User: The target is UPF0262 protein RD1_1069, from Alphaproteobacteria.

Target sequence: MSRISHITLDDSGLPPPTPEIEQERKVAMFDLLEDNTFVLPPREGRPVPEGPYHVSLAIRDKRLVFDVNTETAEKAAEFHLSLGPFRQVVKDYFQICESYFDAVKKLPPSQIETIDMARRGIHNEGSRVLQERLEGKADIDIDTARRLFTLICVLHFGG

Starting minibinder: SDSRYKYLIRLELFLILRESKNVEEMVEGFKKLEKKAEKNPKLKKYFKLFAKRFIRFIEFLAKQ

Model: Every structure and every change in binding described here is a computed prediction, not a measurement.

User: What does L8V+R53M+F57L do to the binder?

Model: It is predicted to weaken binding greatly. In the starting design, Leu8 rests on target Pro109, Arg53 lies against target Phe30 and forms a salt bridge with Asp31, and Phe57 covers target Lys26, Val27 and Phe30. Methionine cannot keep that bridge, and the other two side chains shrink. The variant cannot be placed reliably on the target, so these are only possible causes.

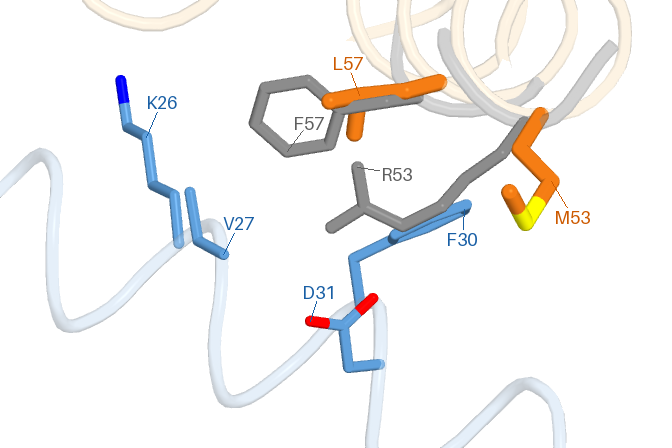
R53M and F57L overlaid on the starting pose near target Lys26, Val27, Phe30 and Asp31, with old side chains gray, new ones orange and target residues blue. Each close-up shows one of several predicted models, with close polar atoms joined by dashes; only those that persist from model to model count as bonds in the text.

User: How does L17F+F60Y+L61E compare with the start?

Model: It ranks worse. Binder Leu17 originally grazes target Gln23, Phe60 meets target Phe30, and Leu61 meets target Lys26. The mutations add bulk at the first site and polarity at the others, which may disturb packing, but the new contacts are uncertain.

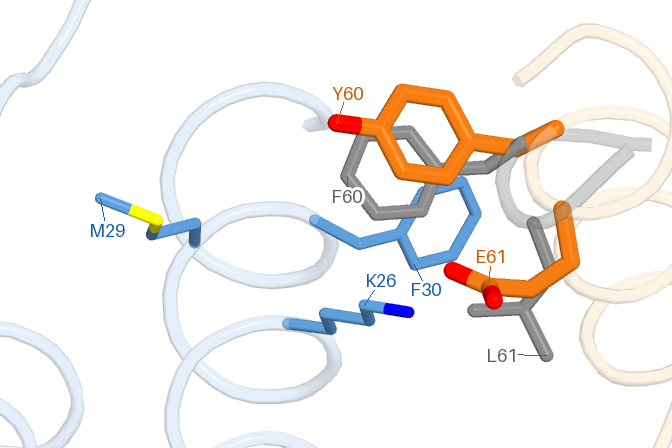
F60Y and L61E beside target Lys26, Met29 and Phe30.

User: And Y7R+R53Y?

Model: Predicted affinity falls sharply. Binder Tyr7 lies along target Glu113 and Asp116, so arginine might seem a good match, yet no dependable pose emerges. Losing the ring at position 7, the charge at 53, or both could be responsible.

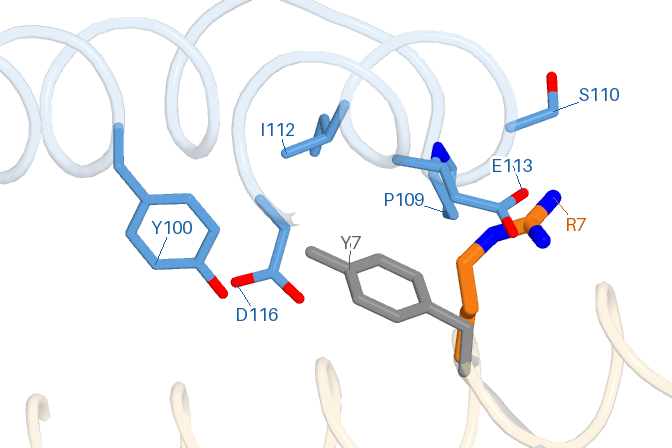
Y7R overlaid on the starting pose near target Ile112, Glu113 and Asp116.

User: What about F14E+R56L+F60L?

Model: It comes out far behind in the prediction. Binder Phe14 sits against target Tyr100 and Phe101, an aromatic patch that probably suits a carboxylate poorly. The variant also gives up Arg56's salt bridge to target Glu34 and Phe60's ring beside target Phe30, and its placement is unclear.

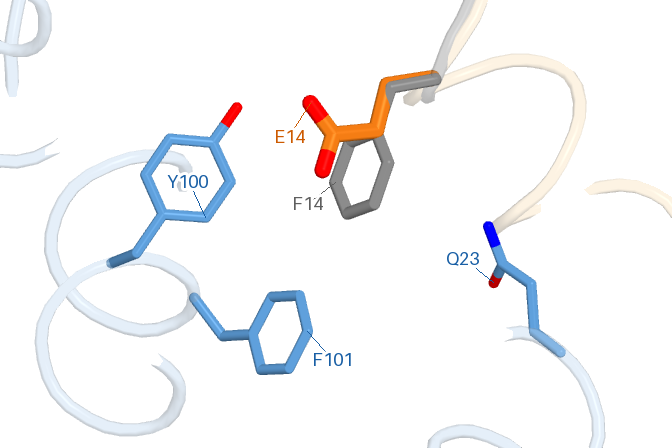
F14E overlaid on the starting pose near target Tyr100 and Phe101.

User: What happens with R18F+R53Y+I55E?

Model: The variant is predicted to bind worse, with no trustworthy pose. It removes the salt bridges from binder Arg18 and Arg53 to target Glu20 and Asp31, respectively. Binder Ile55 has no lasting target contact, though a charge there might affect the fold. These effects cannot be separated.

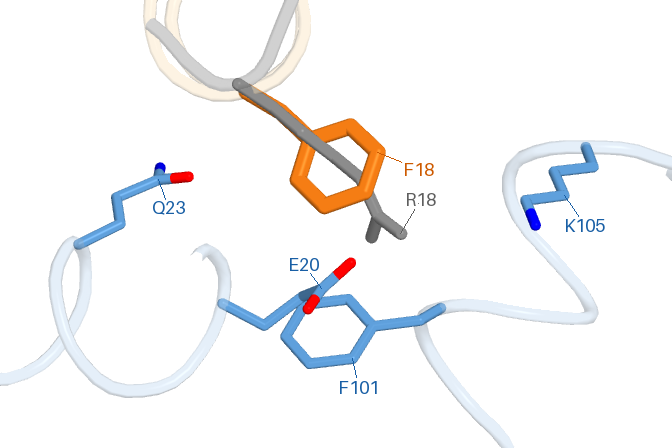
R18F overlaid on the starting pose near target Glu20, Phe101 and Lys105.

User: How does R53S+F57Y fare?

Model: It ranks far worse than the start, which remains the current lead. Serine lacks the reach and charge that Arg53 offers target Phe30 and Asp31, while tyrosine adds a hydroxyl to the ring beside target Val27. With the binding mode unresolved, either explanation is tentative.

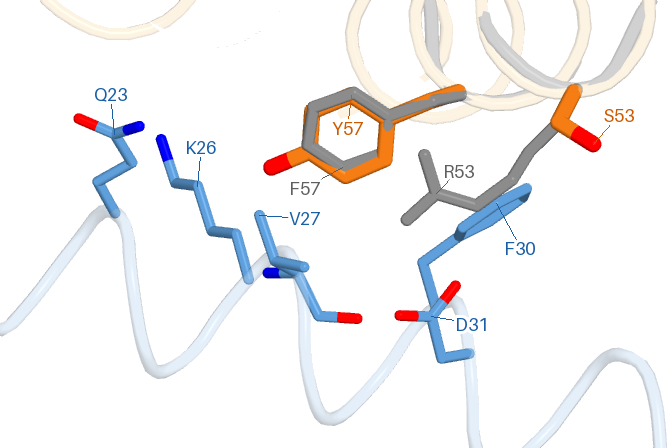
F57Y and R53S overlaid on the starting pose near target Val27, Phe30 and Asp31.

User: And F14L+R53Y?

Model: Predicted affinity falls steeply, and the binder finds no clear position. Leucine keeps position 14 hydrophobic but offers target Tyr100 and Phe101 less surface. Every variant replacing binder Arg53 has lost so far, suggesting that it matters, although it never changes alone.

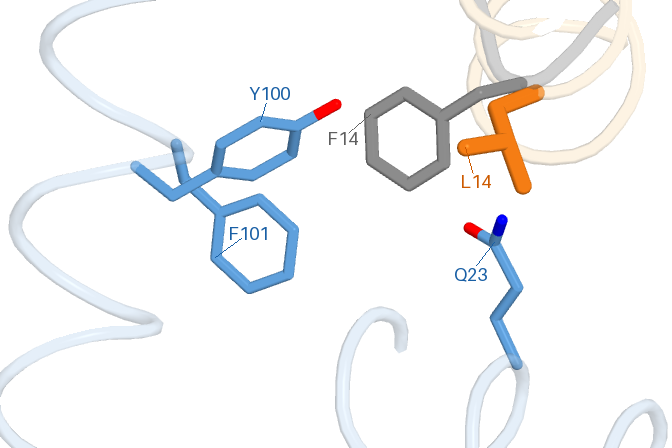
F14L overlaid on the starting pose near target Tyr100 and Phe101.

User: What does L17V+L61V do?

Model: It ranks better and becomes the current lead. Binder Val17 brushes target Val27 as well as Gln23, and Val61 keeps leucine's contact with target Lys26. Elsewhere, binder Arg53 gains packing and a salt bridge with target Glu34, and target Lys26 meets binder Phe60 instead of Phe57. The shorter side chains may let the helices settle differently, though neither valine can be credited alone.

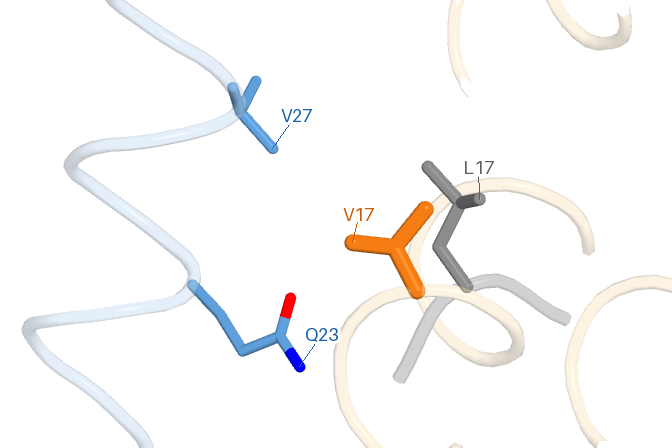
L17V beside target Gln23 and Val27.

User: From that lead, what about L15G+R56E+F60I?

Model: It is predicted to bind much worse, and its geometry is uncertain. Glycine removes the side chain touching target Val104 and tends to destabilize helices. Glutamate at 56 would face target Glu34 with a like charge, and isoleucine replaces a ring spanning target Lys26, Met29 and Phe30. Any of these could hurt.

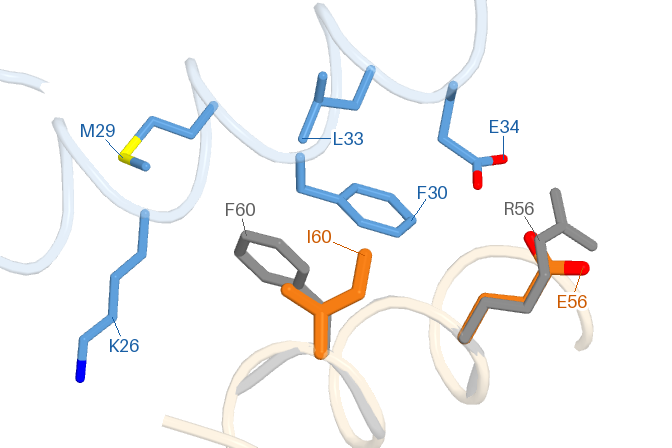
F60I and R56E overlaid on the lead's pose near target Met29, Phe30 and Glu34.

User: How does R53E+F60L compare?

Model: It comes out far behind in the prediction. The lead's Arg53 pairs with target Asp31 and Glu34, so glutamate probably turns attraction into repulsion. Leucine also removes the ring at 60. No reliable pose is available to distinguish the two effects.

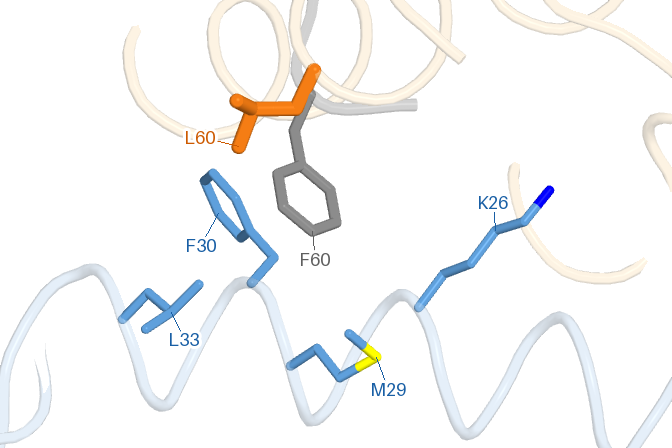
F60L overlaid on the lead's pose near target Lys26, Met29 and Phe30.

User: And R4K+Y7F?

Model: It ranks about the same, so neither mutation is kept. Neither residue at binder position 4 holds a steady target contact. Phe7 loses tyrosine's hydrogen bond to target Tyr100 but still lies against target Ile112, Glu113 and Asp116, suggesting the hydroxyl is dispensable. Binder Arg10 and Arg18 gain salt bridges to target Asp116 and Glu20, while binder Phe60 and Val61 leave target Lys26, so gains and losses may cancel.

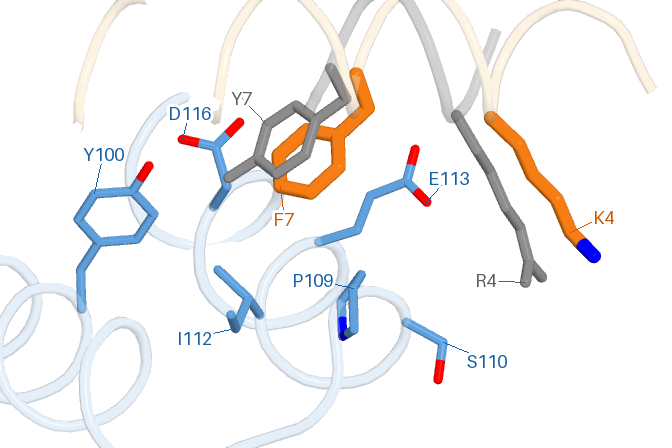
Y7F and R4K near target Tyr100, Ile112, Glu113 and Asp116.

User: What happens with L15W+R53I?

Model: The pair is predicted to weaken binding severely. Isoleucine cannot form Arg53's bridges to target Asp31 and Glu34, and tryptophan adds considerable bulk beside target Val104. The variant has no convincing placement, so whether that ring fits is unknown.

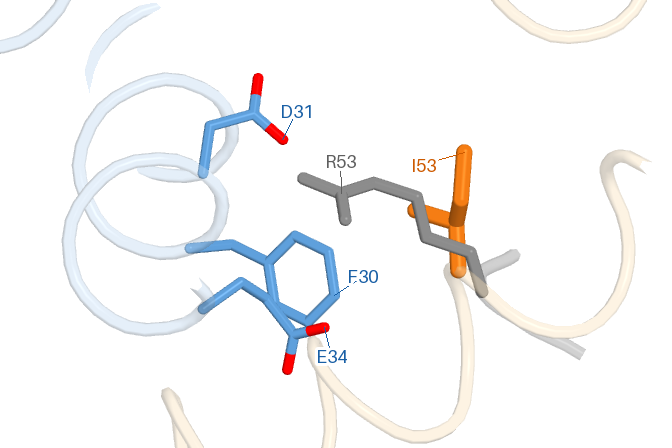
R53I overlaid on the lead's pose near target Phe30, Asp31 and Glu34.

User: What about R10Q+F60I?

Model: It ranks far worse, without a settled pose. Glutamine removes a positive charge near target Arg120, which in principle should ease repulsion. That casts suspicion on Ile60, whose branched side chain may cover target Lys26, Met29 and Phe30 less well than a flat ring.

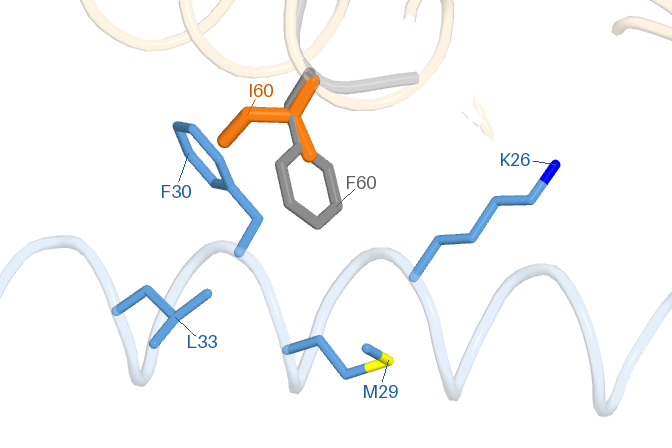
F60I overlaid on the lead's pose near target Lys26, Met29 and Phe30.

User: How does L11K+L15M+R56K fare?

Model: Predicted affinity falls a long way, though the contacts hardly explain why. Binder Lys11 and Met15 still meet target Val104, Met15 adds target Lys105, and Lys56 retains both target Phe30 and the bridge to Glu34. One possibility is the cost of partly burying a charge where Leu11 sits.

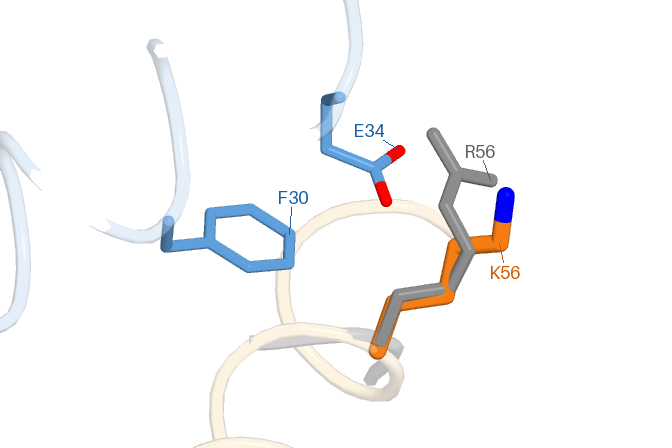
R56K beside target Phe30 and Glu34.

User: And L15K+R18F?

Model: This variant is predicted to bind better and becomes the current lead. Where Arg18 leans on target Phe101, Phe18 also reaches target Glu20, Gln23 and Glu24. Lys15 keeps leucine's contact with target Val104, presumably through its hydrocarbon stem. Binder Val17 gains a backbone hydrogen bond to target Gln23, and target Lys26 shifts from binder Phe60 back to Phe57. The ring's broader packing plausibly helps, though it is not isolated. R18F also appears in the losing R18F+R53Y+I55E, so a poor combination need not rule out each member.

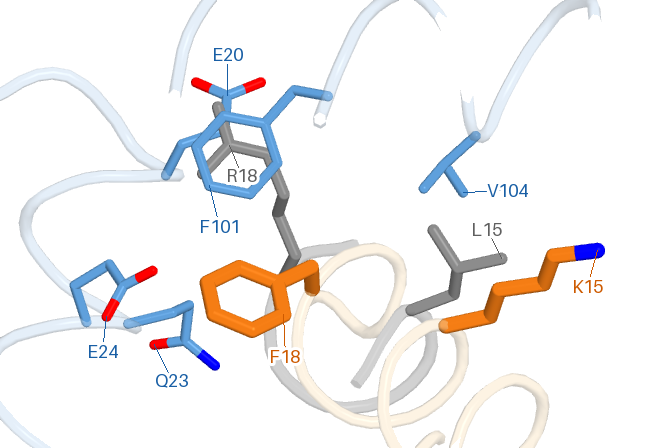
R18F and L15K near target Glu20, Gln23, Glu24, Phe101 and Val104.

User: What does Y7F+F14W+E19F do?

Model: It comes out ahead in the prediction, and all three mutations join the current lead. Binder Glu19 has no stable target contact, whereas Phe19 rests on target Phe101, Val104 and Lys105. Trp14 sets a larger ring against the same target residues, Tyr100, Phe101 and Val104. Phe7 touches target Ile112 and Asp116 as well as Glu113, and binder Phe60 regains target Lys26. Since Y7F belongs to an earlier neutral pair, fuller coverage of the hydrophobic patch by 14 and 19 seems the likelier cause.

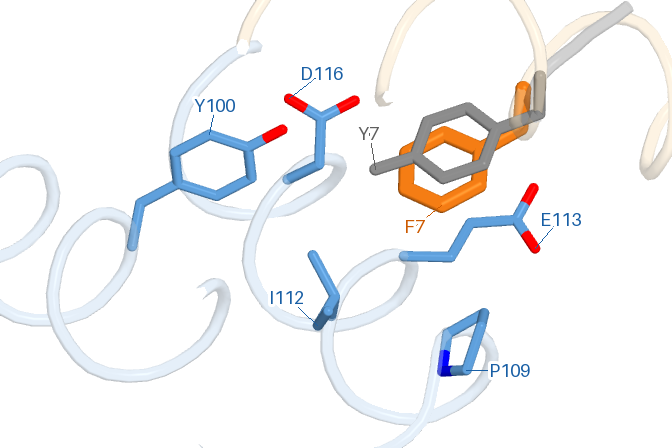
Y7F beside target Ile112, Glu113 and Asp116.

User: How does R10K+F57W compare?

Model: It ranks worse. Lys10 leaves a positive charge near target Arg120, and Trp57 meets target Lys26, Val27 and Phe30 just as phenylalanine does. However, binder Arg53 loses its bridge to target Glu34, and Phe60 loses target Lys26. The larger ring may displace its neighbors, outweighing the added packing of binder Val17 and Arg56.

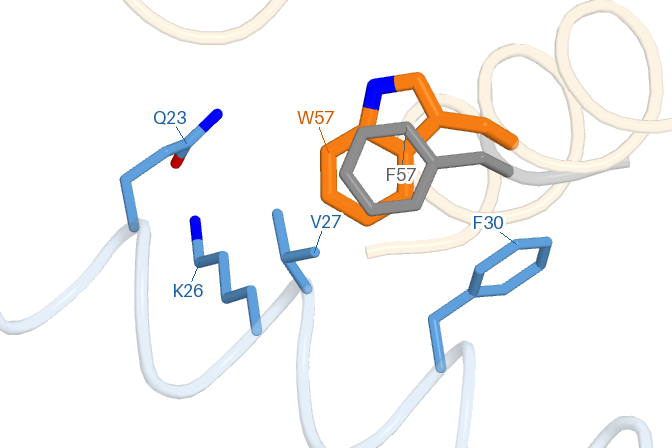
F57W beside target Lys26, Val27 and Phe30.

User: What about R10D+R53L?

Model: It is predicted to weaken binding greatly. Aspartate could in principle attract target Arg120, but no credible pose supports that pairing. Leucine at 53 forfeits the bridges to target Asp31 and Glu34, a likely cost given the other replacements there.

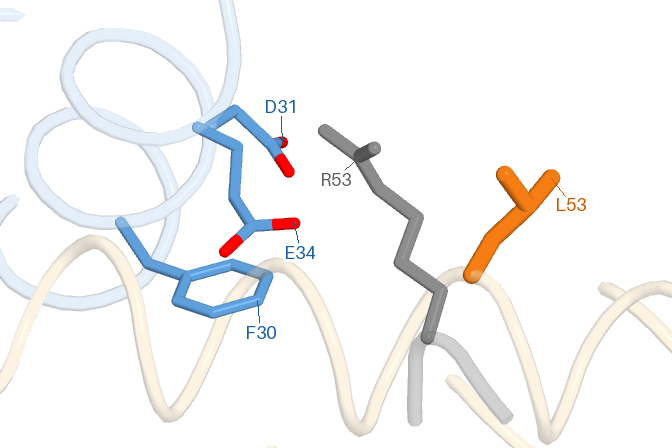
R53L overlaid on the lead's pose near target Phe30, Asp31 and Glu34.

User: And K15W+F18T?

Model: Predicted affinity falls. Trp15, like lysine, reaches only target Val104. Thr18 merely skims target Gln23 and Phe101, where Phe18 presses against both and Glu24. Binder Phe19 also loses target Val104, and Arg53 loses target Glu34. Removing the ring at 18 probably costs more than the new contacts elsewhere, such as binder Arg4 with target Ser110, return.

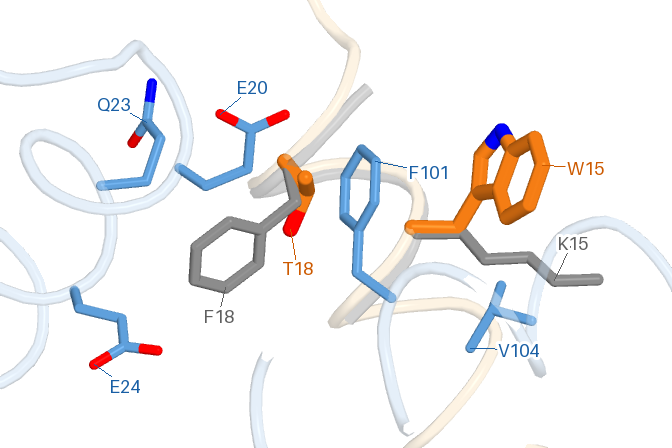
F18T and K15W near target Gln23, Glu24, Phe101 and Val104.

User: Which design is best overall?

Model: The design carrying Y7F+F14W+L15K+L17V+R18F+E19F+L61V, which ranks far better than the start and has a confidently predicted interface.

Final sequence: SDSRYKFLIRLELWKIVFFSKNVEEMVEGFKKLEKKAEKNPKLKKYFKLFAKRFIRFIEFVAKQ

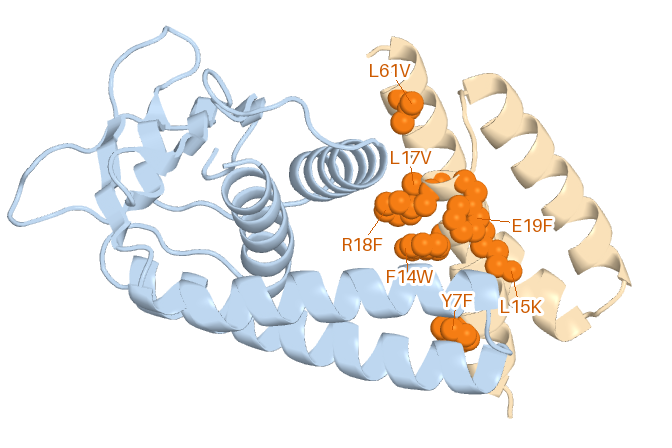
The whole final complex, with the target pale blue, the binder pale orange and side chains that differ from the start as orange spheres.

User: What does this target want from a binder?

Model: On the binder's first helix, the predictions favor aromatic side chains at 14, 18 and 19, around the target patch of Tyr100, Phe101 and Val104. Position 7 takes either phenylalanine or tyrosine against target Ile112, Glu113 and Asp116. Leucines remain at 8 and 11, position 15 accommodates lysine, and compact valines are favored together at 17 and, on the third helix, 61.

On that third helix, the predictions favor arginines at 53 and 56, which lie against target Phe30 and pair with the acidic patch of Asp31 and Glu34. Phenylalanines at 57 and 60 complete the packing around target Phe30 and Lys26.

They disfavor variants that replace any of those four residues, put a charge at 11 or 14, or trade the rings at 14 or 18 for smaller side chains. Because every variant combines mutations, these preferences are inferred from patterns, the most consistent being to keep binder Arg53 and Phe60.